The target is the insertion element IS150 protein InsJ-like helix-turn-helix domain-containing protein from a Candidatus Woesearchaeota archaeon.

Target sequence: MPIIQTEADRLISLVDTKGKISAGEAAKILGISPRQVEEWADFLEHHGIINLKLNFFNLKLISKKGQA

Starting nanobody, numbered sequentially: QVQLQESGGGLVQAGGSLTLSCAVSGLTLSRAAAGWFRQAPGKEREFVAAINARGSITYYTDSVKGRFTISRDNAKNTVFLQMNSLKPEDTAVYYCAAARRLYLTDPRNPGAVDYWGQGTQVTVSS

Predicted structure:
């Protein structure tokens, strides 16, 4: 079993399922810290896998799938 | 020891422009979120603008959108605030802020901002 089935893969799947989710909500669902979600979010956005939006200090992770 | 030093404040006529600079030492800015806050006389310090560590995401309070631009120059370890179309209600002491995380969080939460500058006065005359 490759170890690449990871927190990052779970986060991508969650974001794609929800379309848009806050870092805080994602942290609760995945059982990881908000800081860890921020690190994954920055990495995934940098590599073009998801989009990010910051509103009132609320970081939103946004799926690239099905976005208009 | 981390220090944030603001500069570029002063007196300007309404409709004018200023550029604030925040020179950072003791902290590598490329791994830190940064922002600008301001405090008018008799008022609480309020959020103005934020930029994430990579510089790819910016956020502004509604009253400054379209007039103010936050930016960063990681080679100079410096954060800027370009202020255009200034109004008398922009008169305040402006503070640079930085945090040891990739995004600024709500400053009312513990640990949201790790470092504050000393402030620079901006006065906009009518």
């Amino acid at each position: 079993m490759p170890i690449i089935q990871t927190e990052a893969d779970r986060l991508i799947s969650l974001v794609d399922t929800k379309g848009k989710i806050s870092a805080g909500e994602a942290a609760k669902i995945l059982g990881i810290s908000p800081r860890q979600v921020e690190e994954w979010a920055d990495f995934l956005e940098h590599h073009g896998i998801i989009n990010l939006k910051l509103n009132f200090f609320n970081l939103k992770l946004i799926s690239k799938k099905g976005q208009a | 020891q981390v220090q944030l030093q603001e500069s570029g404040g002063g007196l300007v006529q309404a409709g004018g422009s200023l550029t604030l600079s925040c020179a950072v030492s003791g902290l590598t800015l490329s791994r830190a979120a940064a922002g600008w806050f301001r405090q008018a006389p008799g008022k609480e310090r309020e959020f103005v603008a934020a930029i994430n560590a990579r510089g790819s995401i910016t956020y502004y309070t509604d009253s400054v959108k379209g007039r103010f631009t936050i930016s960063r120059d990681n080679a100079k370890n410096t954060v800027f605030l370009q202020m255009n179309s200034l109004k008398p209600e922009d008169t305040a002491v402006y503070y640079c802020a930085a945090a040891r995380r990739l995004y600024l969080t709500d400053p009312r939460n513990p640990g949201a901002v790790d470092y504050w500058g000393q402030g620079t006065q901006v006065t906009v005359s009518s």

All structures and binding effects described here are computed rather than measured.

## Variant 1: positions 104 and 106

The nanobody's CDR3 gets Leu104 to Glu and Asp106 to Met. Leu104 packs against the target's Phe57, which Asp106 only grazes. Predicted binding is weaker, and no reliable pose emerges. A carboxylate is probably a poor partner for that aromatic ring, though Met106 may contribute. The starting design stays.

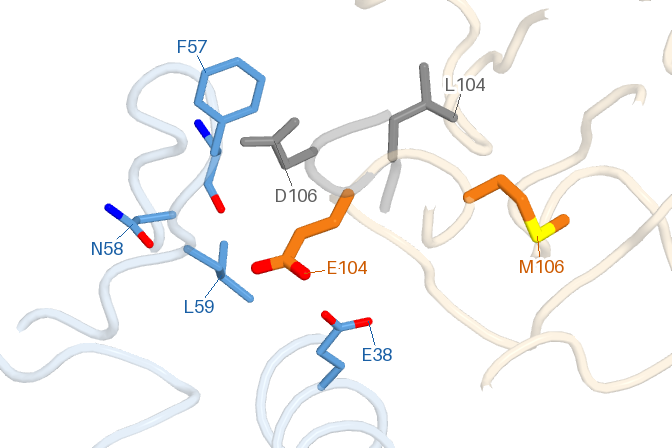
Leu104 to Glu and Asp106 to Met near target Phe57, Asn58 and Leu59, with old side chains gray, new ones orange and target residues blue. Dashes in these pictures mark polar contacts in a single prediction; some don't hold up in repeat predictions, and the text doesn't count them.

## Variant 2: positions 31 and 54

Arg31 to Tyr in CDR1 comes with Arg54 to Ser in CDR2. Arg31 forms a salt bridge with target Glu39, while Arg54 pairs with target Asp42 and Glu45 and rests against His46. The variant ranks worse and has no dependable pose. Removing positive charge opposite an acidic helix is the likely cost, so the arginines stay.

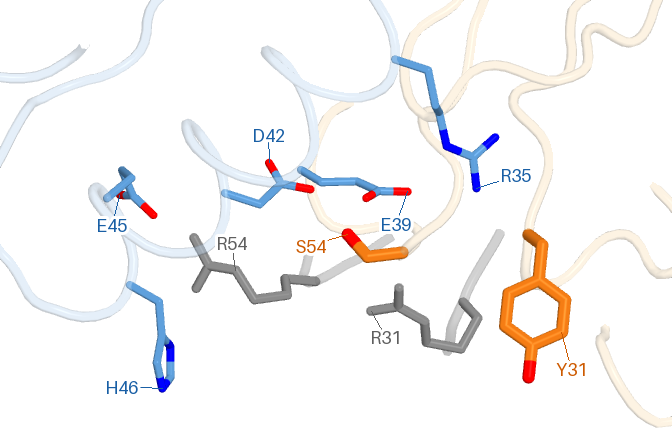
Arg31 to Tyr and Arg54 to Ser beside target Glu39, Asp42, Glu45 and His46.

## Variant 3: positions 59 and 106

The mutations are Tyr59 to Leu in CDR2 and Asp106 to Glu. Tyr59 packs on target Phe56 and hydrogen-bonds to its backbone, and Asp106 skims target Phe57. Predicted binding is much stronger, making this the best design so far.

The new leucine lies against target Leu54, Asn55 and Phe56. Glu106 makes a backbone-to-backbone hydrogen bond with target Phe56 and packs on Phe57. The nanobody's framework Phe47 and CDR3 Pro107 switch from target Phe57 to Phe56, Leu104 leaves Phe57, and Tyr103 reaches target Leu52. The smaller leucine may let the target's loop settle differently, but neither mutation is tested alone.

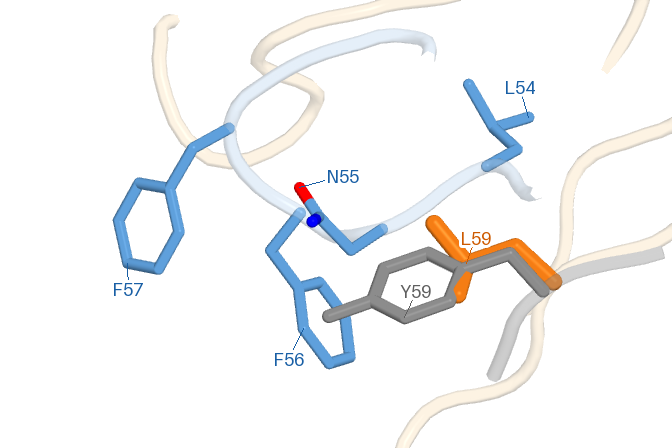
Tyr59 to Leu with target Leu54, Asn55, Phe56 and Phe57.

## Variant 4: positions 100 and 106

In CDR3, Arg100 to Asn is paired with Glu106 to Asp. Arg100 hydrogen-bonds through its backbone to target Arg35, and Glu106 contacts target Phe56 and Phe57. This is expected to hurt, so variant 3 stays. The replacements keep the same contacts, which leaves the drop unexplained.

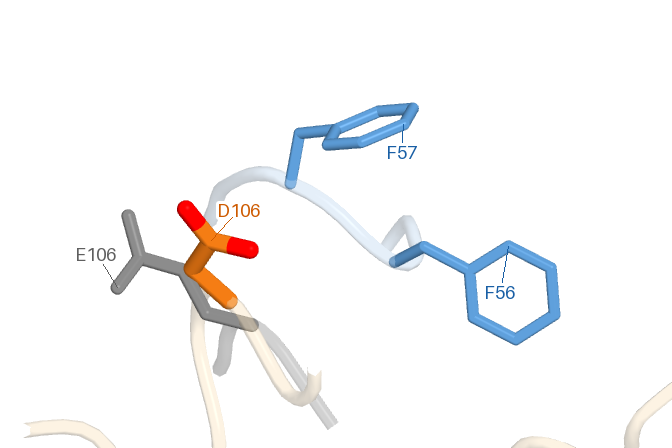
Glu106 to Asp next to target Phe56 and Phe57.

## Variant 5: positions 59 and 100

Next come the nanobody's Leu59 to Phe and Arg100 to Tyr. The leucine sits against target Leu54, Asn55 and Phe56, and Arg100's backbone bonds to target Arg35. The variant ranks far worse, without a credible pose, and is dropped. A rigid ring may fit poorly where leucine nestles, although Tyr100 could also be responsible.

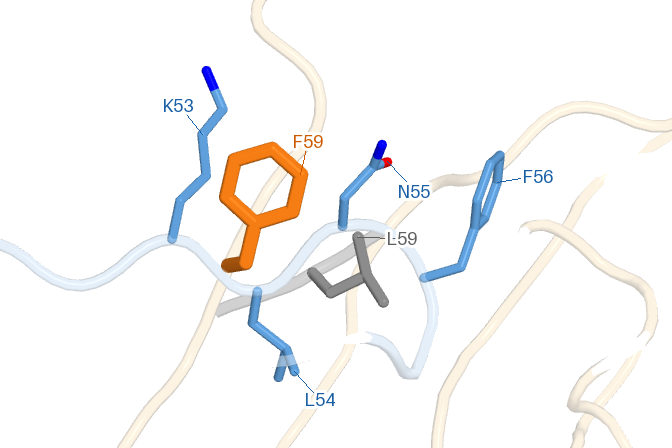
Leu59 to Phe with target Lys53, Leu54, Asn55 and Phe56.

## Variant 6: positions 31 and 103

Here the mutations are Arg31 to Pro and, in CDR3, Tyr103 to Phe. Arg31 pairs with target Glu39. Tyr103 packs on target Glu38, Asp42, Leu52 and Leu59, and hydrogen-bonds to Asp42. Predicted binding is much weaker, with an uncertain pose, so variant 3 remains. Proline removes the charge and may distort CDR1, while phenylalanine lacks the hydrogen-bonding hydroxyl; this variant cannot separate those effects.

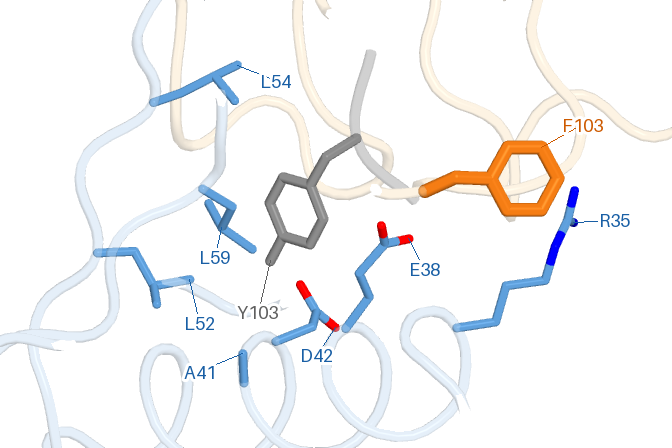
Tyr103 to Phe, laid onto the earlier design's pose, with target Glu38, Asp42, Leu52 and Leu59.

## Variant 7: positions 57 and 103

Tyr103 to Phe now comes with Ile57 to Asn in CDR2. Ile57 packs on target Leu52 and Leu54, and Tyr103 spans the target's helix and strands as before. The pair is expected to help greatly and becomes the best design so far.

Asn57 and its neighbor Ser56 now hydrogen-bond to target Glu45, while Phe103 keeps the tyrosine's packing without bonding to Asp42. Polar partners for the glutamate plausibly explain some of the gain. The hydroxyl looks dispensable here, which points toward Pro31 as the problem in variant 6.

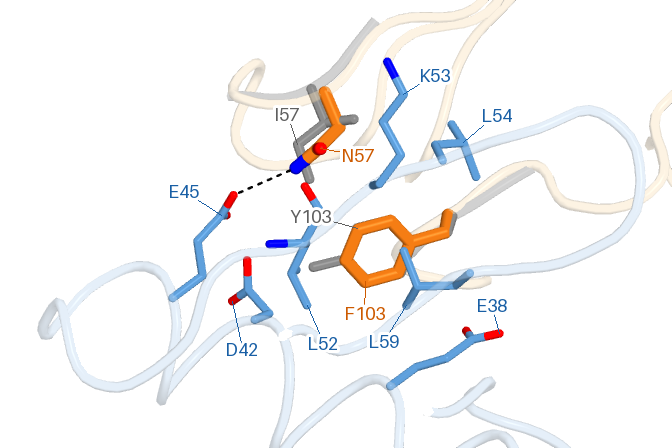
Ile57 to Asn and Tyr103 to Phe among target Glu38, Asp42, Glu45, Leu52, Leu54 and Leu59.

## Variant 8: positions 57 and 101

Asn57 to Asp is combined with Arg101 to Ser in CDR3. Asn57 bonds to target Glu45, and Arg101 forms a salt bridge with target Glu38 while lying against the like-charged Arg35. This ranks far worse, no clear pose is found, and variant 7 stays. Aspartate would face another carboxylate and serine cannot replace the salt bridge, so either could be costly.

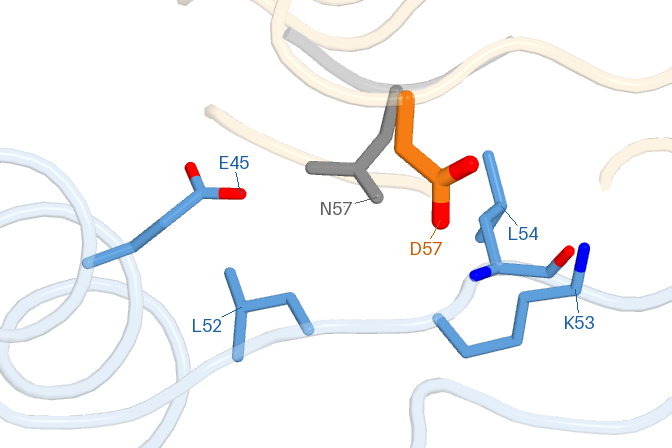
Asn57 to Asp, laid onto the earlier design's pose, with target Glu45, Leu52 and Leu54.

## Variant 9: positions 31 and 54

This variant has Arg31 to Lys and Arg54 to His. Arg31 pairs with target Glu39, while Arg54 pairs with target Asp42 and packs on and hydrogen-bonds to His46. Predicted binding is much weaker, and the arginines are kept.

Lys31 makes no lasting target contact, and His54 holds on to target His46 but loses Asp42. Arginine's reach and broad charged tip seem to matter, since even lysine fails to keep its salt bridge here.

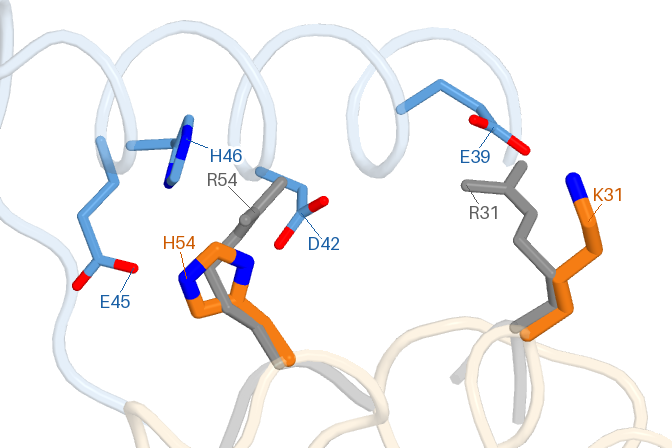
Arg31 to Lys and Arg54 to His opposite target Glu39, Asp42, Glu45 and His46.

## Variant 10: positions 102 and 103

CDR3 receives Leu102 to His and Phe103 to Ile. Leu102 packs on target Glu39 and Asp42, and Phe103 on target Glu38, Asp42, Leu52 and Leu59. The changes are expected to hurt badly and give no reliable pose, so neither is kept. Isoleucine probably cannot fill the ring's space, and histidine may pack less well than leucine.

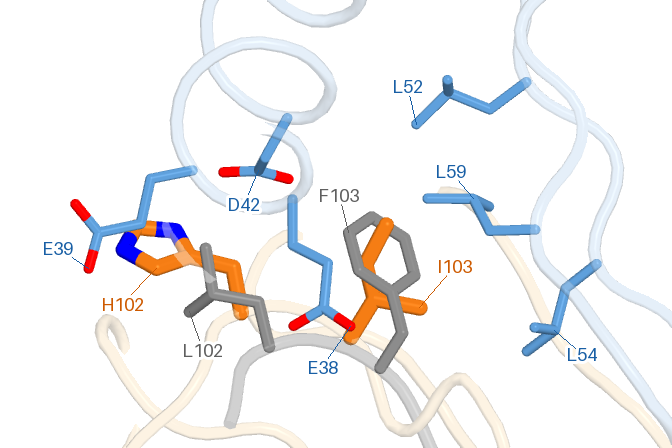
Leu102 to His and Phe103 to Ile with target Glu38, Glu39, Asp42, Leu52 and Leu59.

## Variant 11: positions 103 and 107

The mutations are Phe103 to Arg and Pro107 to Phe. Phe103 sits between the target's helix and strand leucines, and Pro107 rests on target Phe56. The variant ranks far below variant 7, with no convincing pose, and is set aside. Despite the acids nearby, arginine may be a poor match for those leucines, and Phe107 may be too bulky.

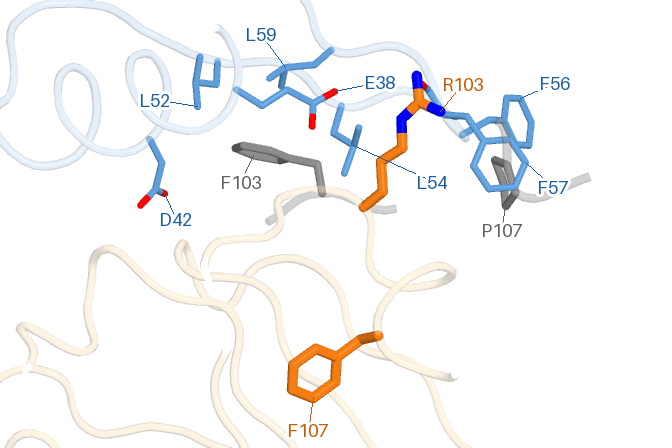
Phe103 to Arg and Pro107 to Phe with target Glu38, Asp42, Leu52, Phe56 and Leu59.

## Variant 12: positions 100 and 107

Arg100 to Asp accompanies Pro107 to Leu. Arg100's backbone bonds to target Arg35, and Pro107 packs on target Phe56. Predicted binding is stronger, and this becomes the best design so far.

Asp100 keeps the backbone bond, and its charge may suit target Arg35. Leu107 still packs on target Phe56 and adds a backbone hydrogen bond to it, plausibly using the amide hydrogen that proline lacks. The nanobody's Asn57 and Phe103 reach target Leu54, and Thr105 bonds to the backbone of target Asn55, while Glu106 stops packing on target Phe57. Either mutation could drive the gain.

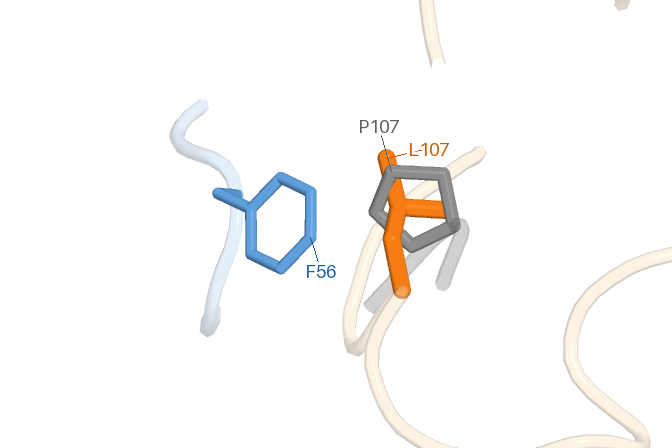
Pro107 to Leu against target Phe56.

## Variant 13: positions 100 and 106

Asp100 to Ser is tried with Glu106 to Leu. Through their backbones, Asp100 bonds to target Arg35 and Glu106 to target Phe56. The result ranks far worse, so variant 12 stays.

Those bonds survive, and Leu106 even packs on target Phe56. However, Thr105 loses its hydrogen bonds to the backbone of target Asn55 and Asn58, and the nanobody's Asn57 moves from target Leu54 to Leu52. A shifted CDR3 may cost more than the added packing returns.

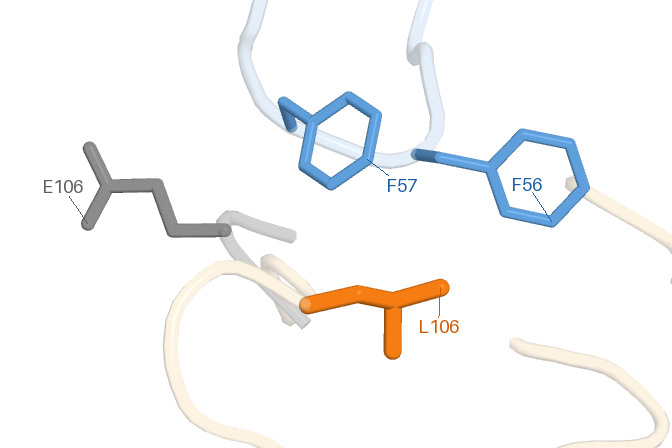
Glu106 to Leu near target Phe56 and Phe57.

## Variant 14: positions 102 and 103

Now the pair is Leu102 to Tyr and Phe103 to Leu. Leu102 lies on target Glu39 and Asp42, and Phe103 contacts target Glu38, Asp42, Leu52, Leu54 and Leu59. Predicted binding is far weaker, the pose is unresolved, and the variant is dropped. Tyrosine may crowd the helix while leucine underfills the aromatic site.

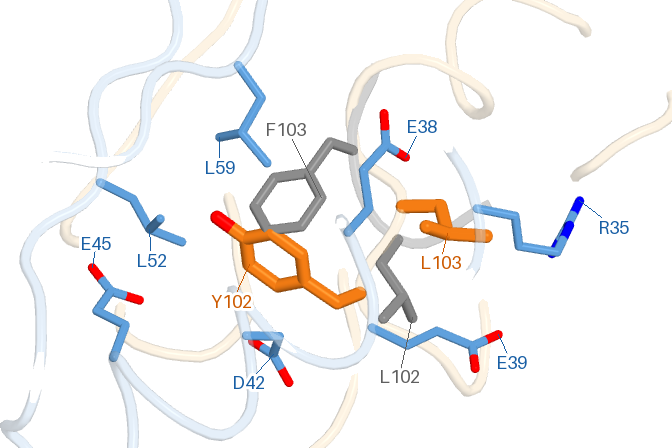
Leu102 to Tyr and Phe103 to Leu with target Glu38, Glu39, Asp42, Leu52 and Leu59.

## Variant 15: positions 57 and 101

Asn57 to Phe joins Arg101 to Glu. Asn57 bonds to target Glu45 and touches Leu54, while Arg101 packs on target Arg35 and pairs with Glu38. These mutations are expected to hurt severely, yield no trustworthy pose and are discarded. Phenylalanine's ring cannot replace the hydrogen bond, and Glu101 likely repels target Glu38.

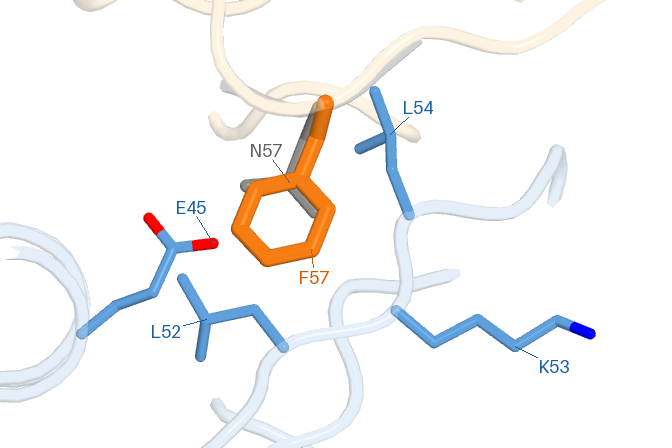
Asn57 to Phe, laid onto the earlier design's pose, with target Glu45, Leu52 and Leu54.

## Variant 16: positions 59 and 107

The nanobody's Leu59 to Tyr and Leu107 to Pro restore starting residues. Its Leu59 packs on target Leu54, Asn55 and Phe56, and Leu107 packs on and backbone-bonds to Phe56. This ranks far worse, so the leucines stay.

The packing at these positions persists, but Pro107 loses the backbone bond. Thr105 also lets go of the backbone of target Asn55 and Asn58, and Arg108 leaves target Phe57. Proline probably disrupts this network, though the tyrosine may share the blame.

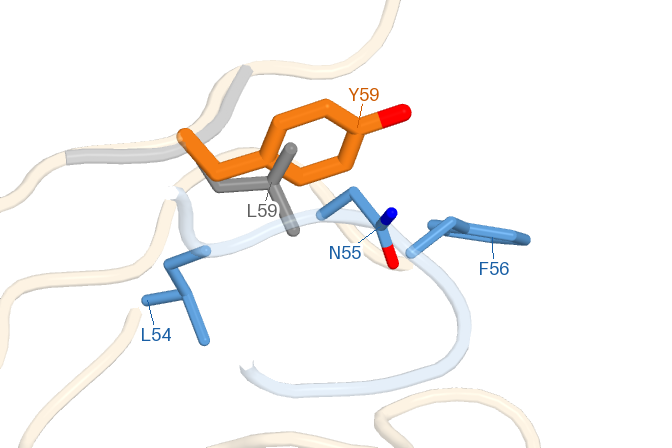
Leu59 to Tyr beside target Leu54, Asn55 and Phe56.

## Variant 17: positions 58 and 106

Thr58 to Phe in CDR2 comes with Glu106 to Met. Thr58 only brushes target Leu54, and Glu106's backbone bonds to target Phe56. Predicted binding is much weaker, with no settled pose, and variant 12 remains. The old contacts offer little explanation, although every variant that replaces Glu106 ranks worse.

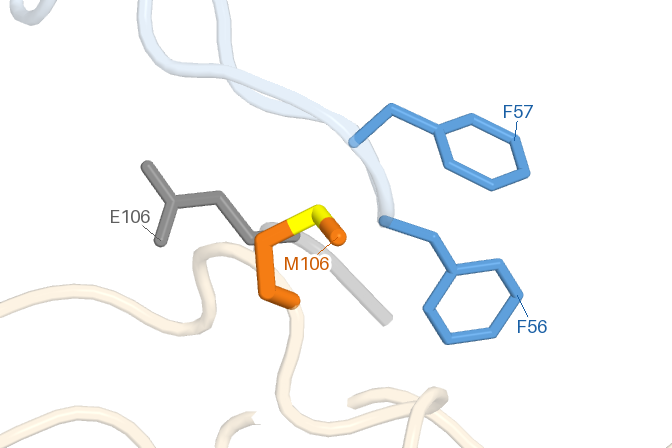
Glu106 to Met with target Phe56 and Phe57.

## Variant 18: positions 105 and 107

The mutations are Thr105 to Ala and Leu107 to Val. Thr105 packs on target Leu54 and Asn58 and hydrogen-bonds to the backbone of Asn55 and Asn58, while Leu107 holds target Phe56. The variant ranks far worse and is not kept.

Val107 preserves the leucine's contacts, but Ala105 only packs on target Asn58. Arg101 and Leu102 gain contacts with target Glu38, while the nanobody's Asn57 and Phe103 leave target Leu54. Losing the threonine hydroxyl is the likeliest cause, though it is not isolated.

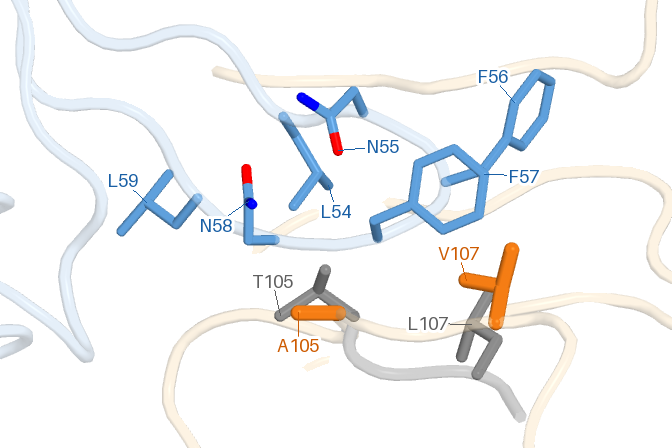
Thr105 to Ala and Leu107 to Val along target Leu54, Asn55, Phe56, Phe57 and Asn58.

## What the predictions favor

The best design overall is variant 12, which ranks far better than the start and has a confidently modelled interface. It carries Ile57 to Asn, Tyr59 to Leu, Arg100 to Asp, Tyr103 to Phe, Asp106 to Glu and Pro107 to Leu.

Final sequence: QVQLQESGGGLVQAGGSLTLSCAVSGLTLSRAAAGWFRQAPGKEREFVAAINARGSNTLYTDSVKGRFTISRDNAKNTVFLQMNSLKPEDTAVYYCAAADRLFLTELRNPGAVDYWGQGTQVTVSS

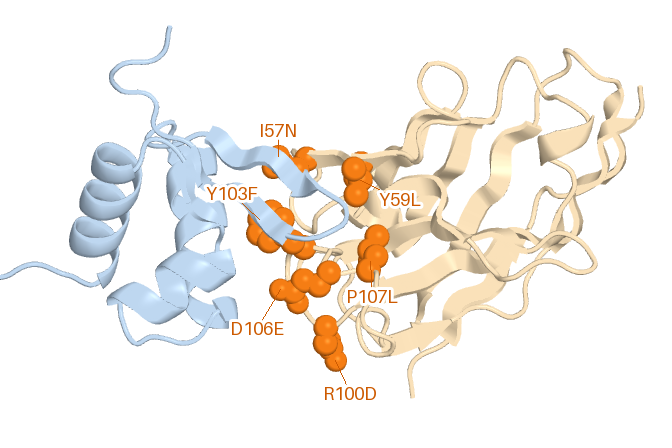
The whole final complex, with the target pale blue, the nanobody pale orange and side chains that differ from the start as orange spheres.

Since mutations come in pairs, preferences at single positions are inferences. Along the target's acidic helix, the predictions favor arginines at nanobody positions 31, 54 and 101, facing Glu39, Asp42 and Glu38, and neutral hydrogen-bond donors at 56 and 57 for Glu45. The nanobody's Leu102 covers the helix, Phe103 bridges to the target's strand leucines, and Asp100 sits by target Arg35.

Around the target's Phe56 loop, they favor leucines at nanobody positions 59 and 107, supported by Phe47 and Arg108, with Thr105, Glu106 and Leu107 hydrogen-bonding to the target's backbone. They argue against replacing the helix-facing arginines, putting acids opposite target Glu38 or Glu45, and using a non-aromatic residue at nanobody position 103, a ring at 59 or proline at 107.